This design began as a 113-residue nanobody set against an HNH endonuclease. Every structure and every verdict on binding here was computed, and none was measured.

Target: MGVKKPKPYNNGTMTSAGFWGMIRSALRQKSRWWKPVAEAKKLARRVYKGKNKRQKWEYQCNHCKKWFPDKNIQVDHIVEAGSLKCKEDLPDFVERLFCEVDGFQVLCKPCHKVKTDVYKKSLKK

Starting nanobody: DVQLQASGGGSVQAGGSLRLSCVASQNVSSLDAIGWYRQVPGSQRERVALIPLIGIIYAGSVEGRFTISRDNAKNSIYLQMNNLKPEDSAVYYCRADYKRSYWGQGTQVTVSS

Predicted complex (target, then binder):
Amino acid sequence: MGVKKPKPYNNGTMTSAGFWGMIRSALRQKSRWWKPVAEAKKLARRVYKGKNKRQKWEYQCNHCKKWFPDKNIQVDHIVEAGSLKCKEDLPDFVERLFCEVDGFQVLCKPCHKVKTDVYKKSLKK
Amino acid sequence: DVQLQASGGGSVQAGGSLRLSCVASQNVSSLDAIGWYRQVPGSQRERVALIPLIGIIYAGSVEGRFTISRDNAKNSIYLQMNNLKPEDSAVYYCRADYKRSYWGQGTQVTVSS
């Protein structure tokens, strides 16, 4: 038997987790269009001069320093935005999620995975 | 909450060195990030050096001259600042990220020509 969770939102029909999850998802979705993300990506690139003539750019991973095509990199928050579980989390979450260009870095997918794994372990503490 | 106490600022001639210290109320190895920012009046704070989850990051203007380090036994980080320039004059702040972001009080660094 599970304890019935309080539903303080939407006239008694939505839990706090549901409400803040909805807000968190909306902010994360909008952050994909946050202009400093694109600026950080542009700062990490150079003209590709290799054999694949369809590829215009390559991007440097800030951790391993190797160069990759667009499909093999991600723009990464240097400091994770963290969770948004209550209104008290909101100022830091917004500041971290919508940080300026120097708060972002480009990582190749393997280095990004290493960082994500380290972050997940830190949450268990 | 993480409480941060910064110290070590002062006045120095160009070319000199200073070492800033920041003591944290929690184990510095358990933080998501910890580092140094600086601010000149009328400007936004800028990141100088940071120990995030992986690697170490320096501002381009200080790379090769400044070194951030961590002493887990003393719950402290340090910023060794060598070959100081007048442009390095600012209030220096330490910042820690652990669930939330925390700032220490500033310490003034003044570099004379």

Residues are numbered sequentially along each chain, not by an antibody scheme.

The nanobody's CDR2 loop made a largely nonpolar contact: P52 and I57 rested on the target's I78, L53 on its V118 and Y119, and I54 on its H63 and K115. CDR3 met a charged helical patch, where D97 formed a salt bridge with the target's R96, R100 formed one with its D89, and S101 hydrogen-bonded to its D92 and R96. The binder's R95 sat near the like-charged target R96. In CDR1, D32 hydrogen-bonded to the target's S122, while framework R47 reached the backbone of its D102.

The first mutant was S30→E, at a CDR1 serine that only grazed the target's K125. It ranked better than the starting design and became the running best. The glutamate made no firmer contact, though a negative charge near a lysine may have offered some loose attraction.

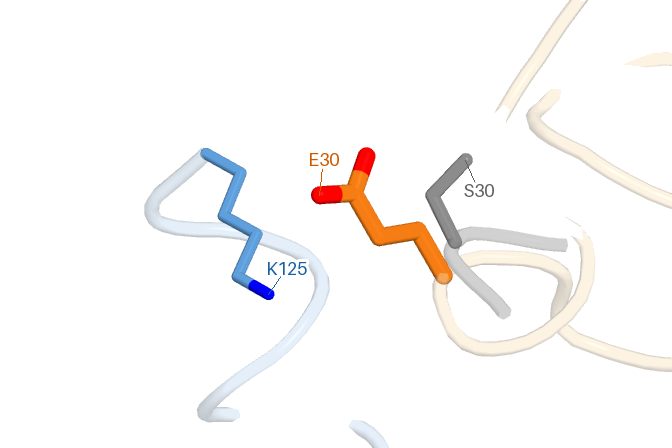
S30→E beside the target's K125, with the old side chain in gray, the new one in orange and target residues in blue. Throughout, dashed lines are the polar contacts of just the one model drawn; the discussion ignores those that don't recur across predictions.

The next mutant combined D32→S, G55→L, Y98→W and S101→R. D32 had lain against the target's Y119 while bonding to S122, G55 and Y98 had brushed the target's H63 and R96 respectively, and S101 had bonded to its D92 and R96. Together the mutations were predicted to weaken binding greatly, and no reliable pose emerged. An arginine beside the target's R96 could have been repelled, or a leucine could have crowded CDR2, but the blame could not be assigned.

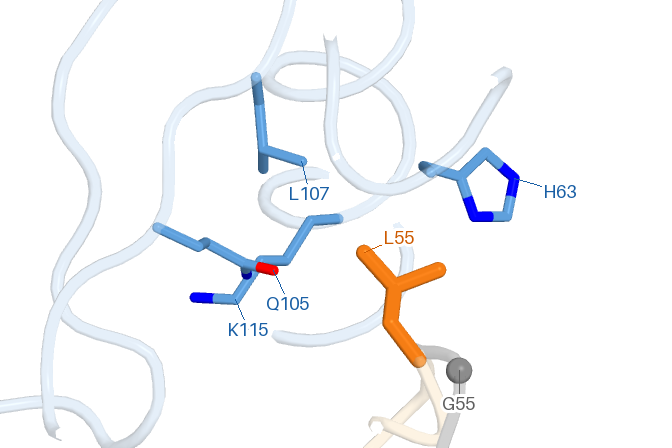
G55→L among the target's H63, Q105, L107 and K115.

L53→F changed the CDR2 leucine nestled against the target's helical residues K115, V118 and Y119. This was a much poorer predicted binder. The ring kept V118 and Y119 but traded K115 for S122. Over in CDR3, R100 gained a salt bridge to the target's D92 but left E88, and S101 lost its backbone bond to D92. The larger, stiffer side chain may have nudged the whole nanobody out of register.

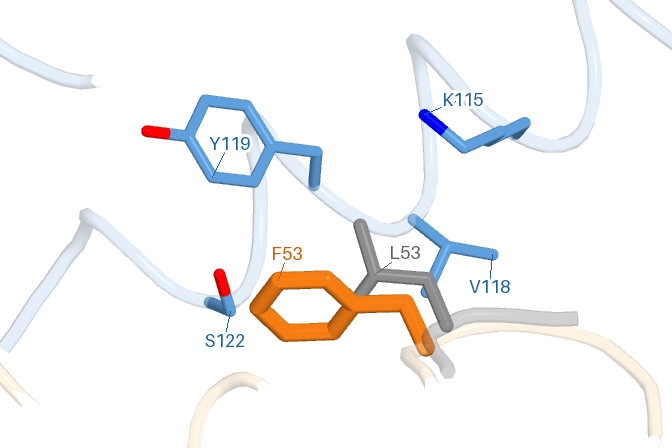
L53→F with the target's K115, V118, Y119 and S122.

S29→D, D32→S, A33→D and Y98→G came as a set. S29 had no stable partner, D32 had its contacts with the target's Y119 and S122, and A33 and Y98 lightly touched the target's V79 and R96 respectively. The set was predicted to improve binding, and all four mutations joined S30→E in the running best.

Neither D29 nor S32 held on to the target, D33 settled against its V79, and G98 still only skimmed R96. The binder's R100 gained a hydrogen bond to the backbone of the target's E88, while K99 lost its backbone bond to R96. No single mutation could take the credit, but the old bond from D32 to S122 was evidently dispensable in this company.

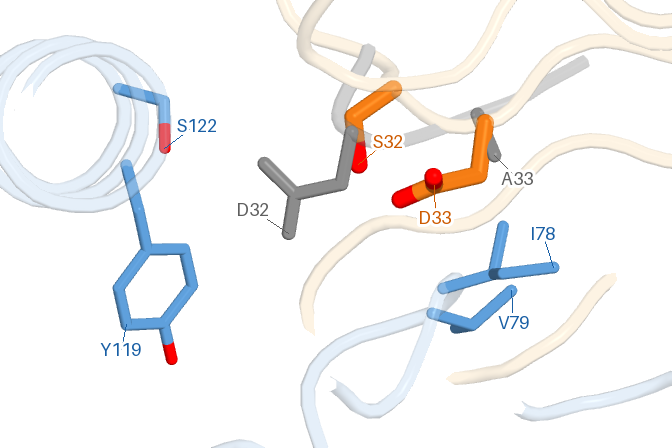
A33→D and D32→S near the target's I78, V79, Y119 and S122.

D97→M replaced the CDR3 aspartate that paired with the target's R96. The mutant ranked far worse than the running best. Methionine lay against R96 but could not form the salt bridge, and the damage spread: R100 lost its links to the target's D89 and R96, and S101 its backbone bond to D92. The charge pair at 97 probably helped hold the rest of the loop in place.

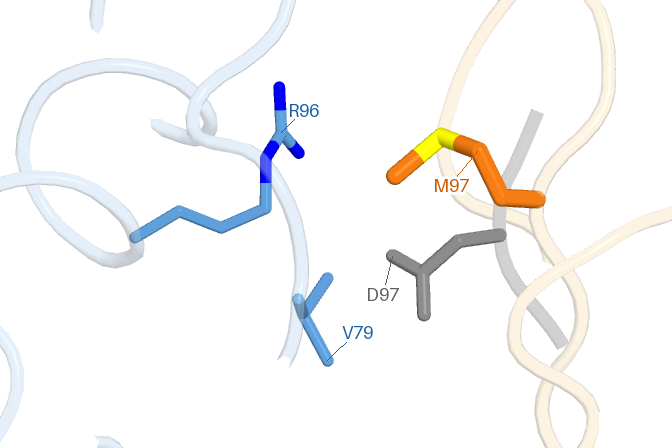
D97→M with the target's V79 and R96.

L50→V shortened a CDR2 residue that had only a glancing contact with the target's I78. Predicted binding weakened sharply. The nanobody took up a different pose, with the valine against the target's V79. So light an original contact hardly explains this, though leucine may have supported the shape of the binder's own surface.

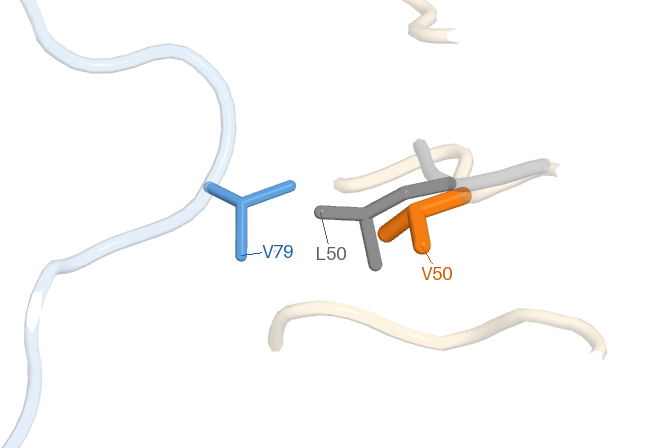
L50→V near the target's V79, with the old binder laid onto the new pose.

G98→D put an acid in place of the CDR3 glycine that skimmed the target's R96. It was predicted to impair binding. The aspartate found no lasting partner despite the nearby arginine, and R100 lost its backbone hydrogen bond to the target's R96. The loop may have shifted to accommodate the charge; size alone seems an unlikely cause, since the starting design had held a tyrosine here.

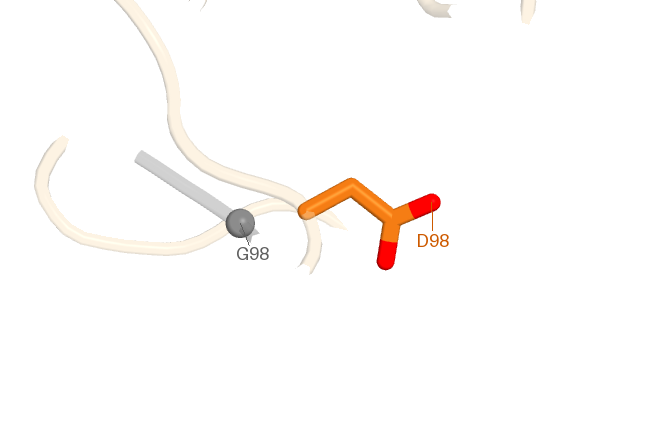
G98→D, with no target residue close enough to be drawn.

In I54→E, the residue replaced was the CDR2 isoleucine lying against the target's H63 and K115. The result was a far poorer predicted binder, with no pose that could be trusted. A nearby lysine might seem to invite an acid, but much of a lysine side chain is hydrocarbon. Isoleucine likely used that surface, where a glutamate would pay a price for shedding its water.

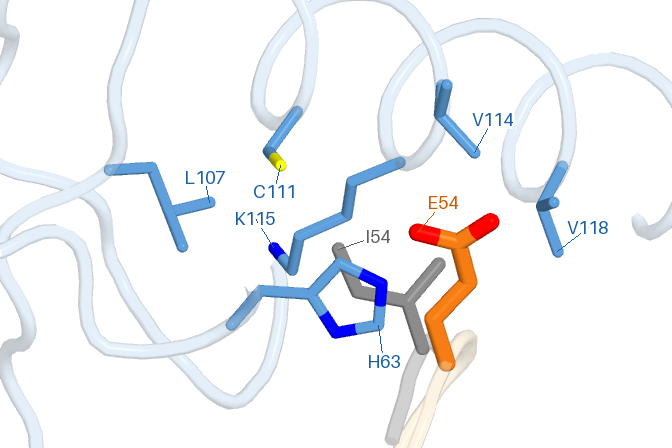
I54→E laid onto the earlier design's pose, with the target's H63, L107, C111, V114, K115 and V118.

D97→E lengthened the binder's salt-bridge partner for the target's R96 by one carbon. Predicted binding was essentially unchanged, and the running best kept its aspartate. Glutamate preserved the bridge and also leaned on the target's V79, while R100 picked up a salt bridge to its D92. Set beside the methionine mutant, this suggested that charge mattered more here than exact length.

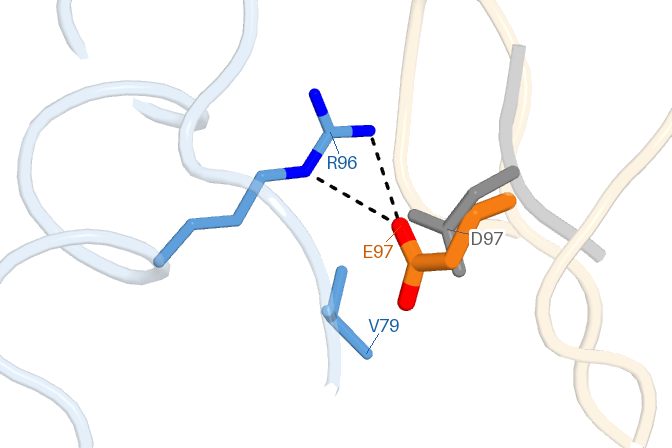
D97→E with the target's V79 and R96.

R100→V altered a well-connected CDR3 residue. The arginine had lain along the target's E88 and bonded to its backbone, formed a salt bridge with D89, and used its own backbone to bond to R96. The mutant ranked far worse and gave no dependable pose. A short, uncharged valine presumably had neither the reach nor the chemistry for that acidic patch.

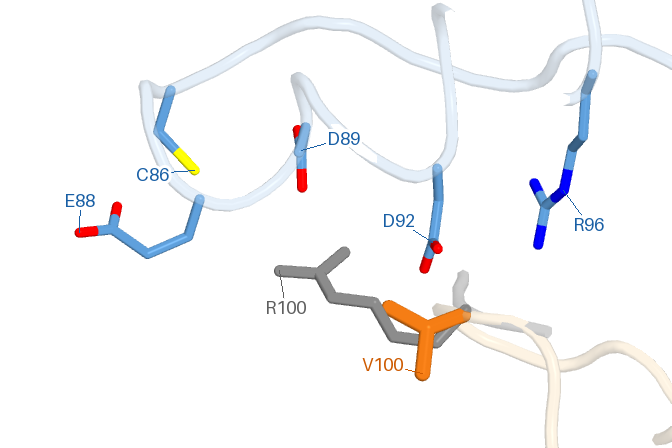
R100→V with the target's C86, E88, D89, D92 and R96.

Another mutant brought together L53→M, D97→N, G98→A and S101→Q. L53 had rested on the target's K115, V118 and Y119, D97 had bridged to its R96, G98 had brushed that same arginine, and S101 had bonded to D92 and R96. The combination was predicted to impair binding severely.

M53 kept the leucine's contacts, but CDR3 loosened. N97 merely grazed the target's V79, A98 had no steady partner, Q101 lost the serine's hydrogen bonds, and R100 lost its backbone bond to the target's R96. Removing the charge at 97 was a plausible contributor, although this mutant did not isolate it.

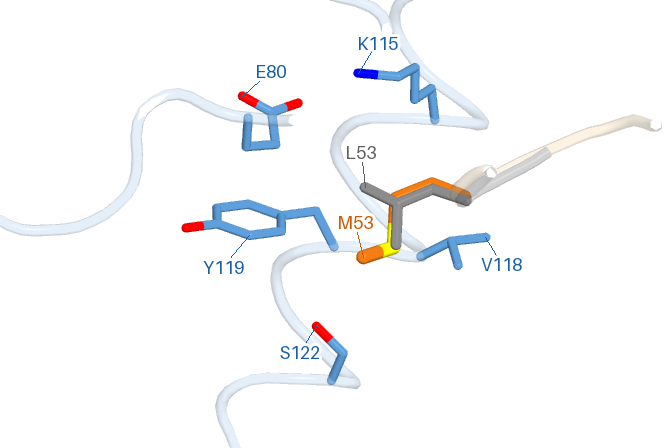
L53→M with the target's E80, K115, V118, Y119 and S122.

D33→V, L50→I, K99→Y and R100→M were also made together. Beforehand, D33 sat on the target's V79, L50 grazed its I78, K99 lightly touched its D89, D92 and R96, and R100 engaged E88, D89 and R96. This mutant ranked well below the running best.

V33 and I50 made much the same contacts as before, and Y99 gained hydrogen bonds to the target's D89 and R96. M100, however, kept only the backbone bond to R96, and S101 lost its bond to the target's D92. Stripping two positive charges from beside an acidic patch may have outweighed whatever the tyrosine added.

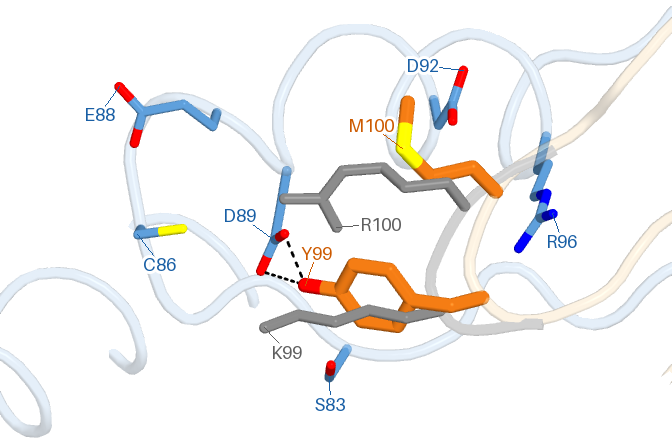
R100→M and K99→Y near the target's E88, D89, D92 and R96.

R100→Q, made alone, put a neutral amide where the arginine had met the target's E88, D89 and R96. It was predicted to weaken binding drastically, and the nanobody found no convincing pose. Glutamine can donate hydrogen bonds, so polarity alone was apparently not enough without arginine's charge and reach.

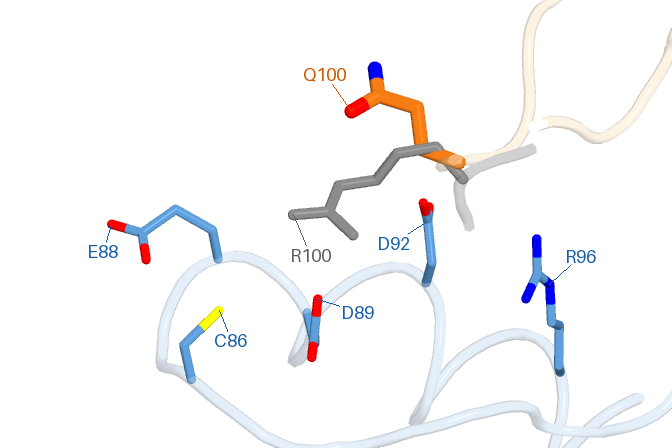
R100→Q with the target's C86, E88, D89, D92 and R96.

P52→G, G98→M, K99→R and R100→N changed two loops at once. P52 had rested on the target's I78, G98 and K99 had made faint contacts around its R96, and R100 had carried the salt bridge to its D89. The mutant was a much poorer predicted binder, again without a reliable pose. Losing R100 might have sufficed, given the single mutants there, and an arginine at 99 did not rescue this combination.

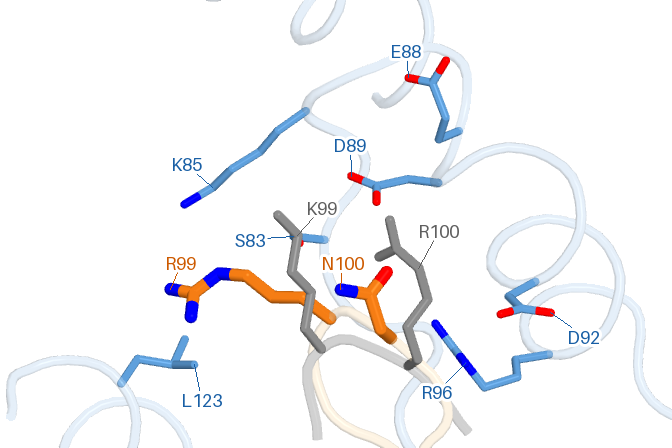
K99→R and R100→N near the target's K85, E88, D89, D92 and R96.

D97→L set a branched hydrocarbon in place of the aspartate paired with the target's R96. It ranked far worse, and its placement on the target was left uncertain. Like methionine and asparagine, leucine offered the arginine no countercharge, which was the likeliest reason.

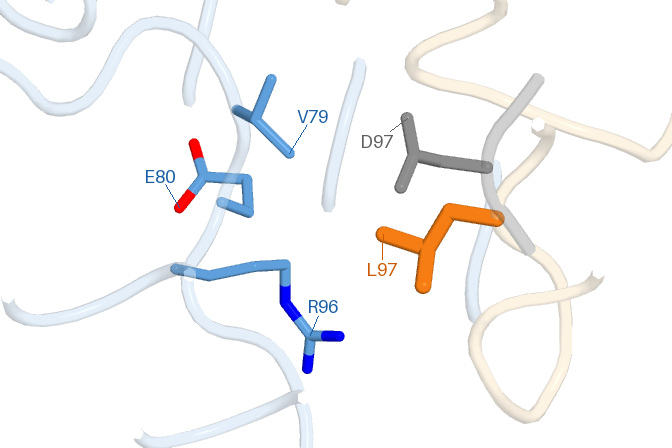
D97→L with the target's V79, E80 and R96.

L31→F enlarged a CDR1 residue that had no consistent contact with the target. The mutation was predicted to strengthen binding and was carried into the running best. The phenylalanine had no steady target contact either, but the binder's R95 gained a salt bridge with the target's E95. The ring may have acted indirectly by adjusting how the loops sat, though the contacts did not show how.

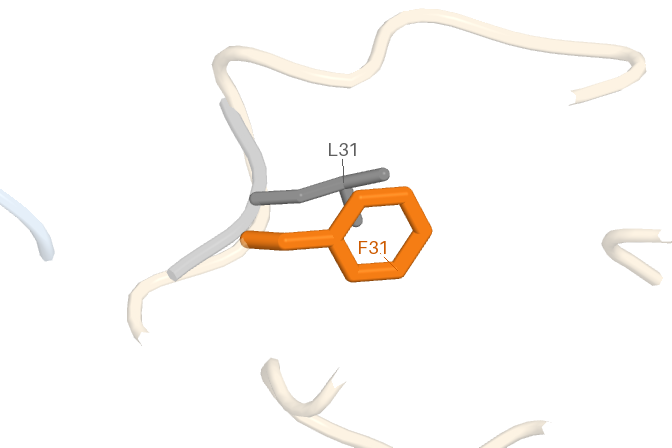
L31→F, with no target residue near enough to be drawn.

That mutant was the best design overall, carrying S29→D, S30→E, L31→F, D32→S, A33→D and Y98→G. It ranked far better than the start, and its predicted interface was of moderate confidence.

Final nanobody: DVQLQASGGGSVQAGGSLRLSCVASQNVDEFSDIGWYRQVPGSQRERVALIPLIGIIYAGSVEGRFTISRDNAKNSIYLQMNNLKPEDSAVYYCRADGKRSYWGQGTQVTVSS

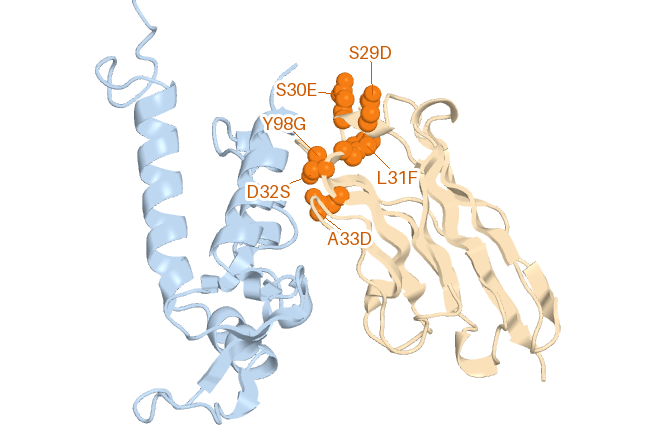
The whole final complex, with the target in pale blue, the binder in pale orange and the side chains that differ from the start as orange spheres.

Against this target, the predictions favored a CDR3 with matching charges: aspartate or glutamate at 97 for the target's R96, and arginine at 100 for its E88 and D89. In the best model these were joined by R95 paired with the target's E95, S101 bonded to its D92 and R96, and G98 bonded through its backbone to R96. In CDR2 they favored aliphatic side chains, with L53 on the target's K115, V118 and Y119, I54 on its H63 and K115, and leucine retained at 50.

The predicted gains came with changes in CDR1, one set of them accompanied by glycine at 98, mostly at positions with little direct contact. The predictions argued against a neutral residue at 97 or 100, an acid at 54 or 98, phenylalanine at 53 and valine at 50.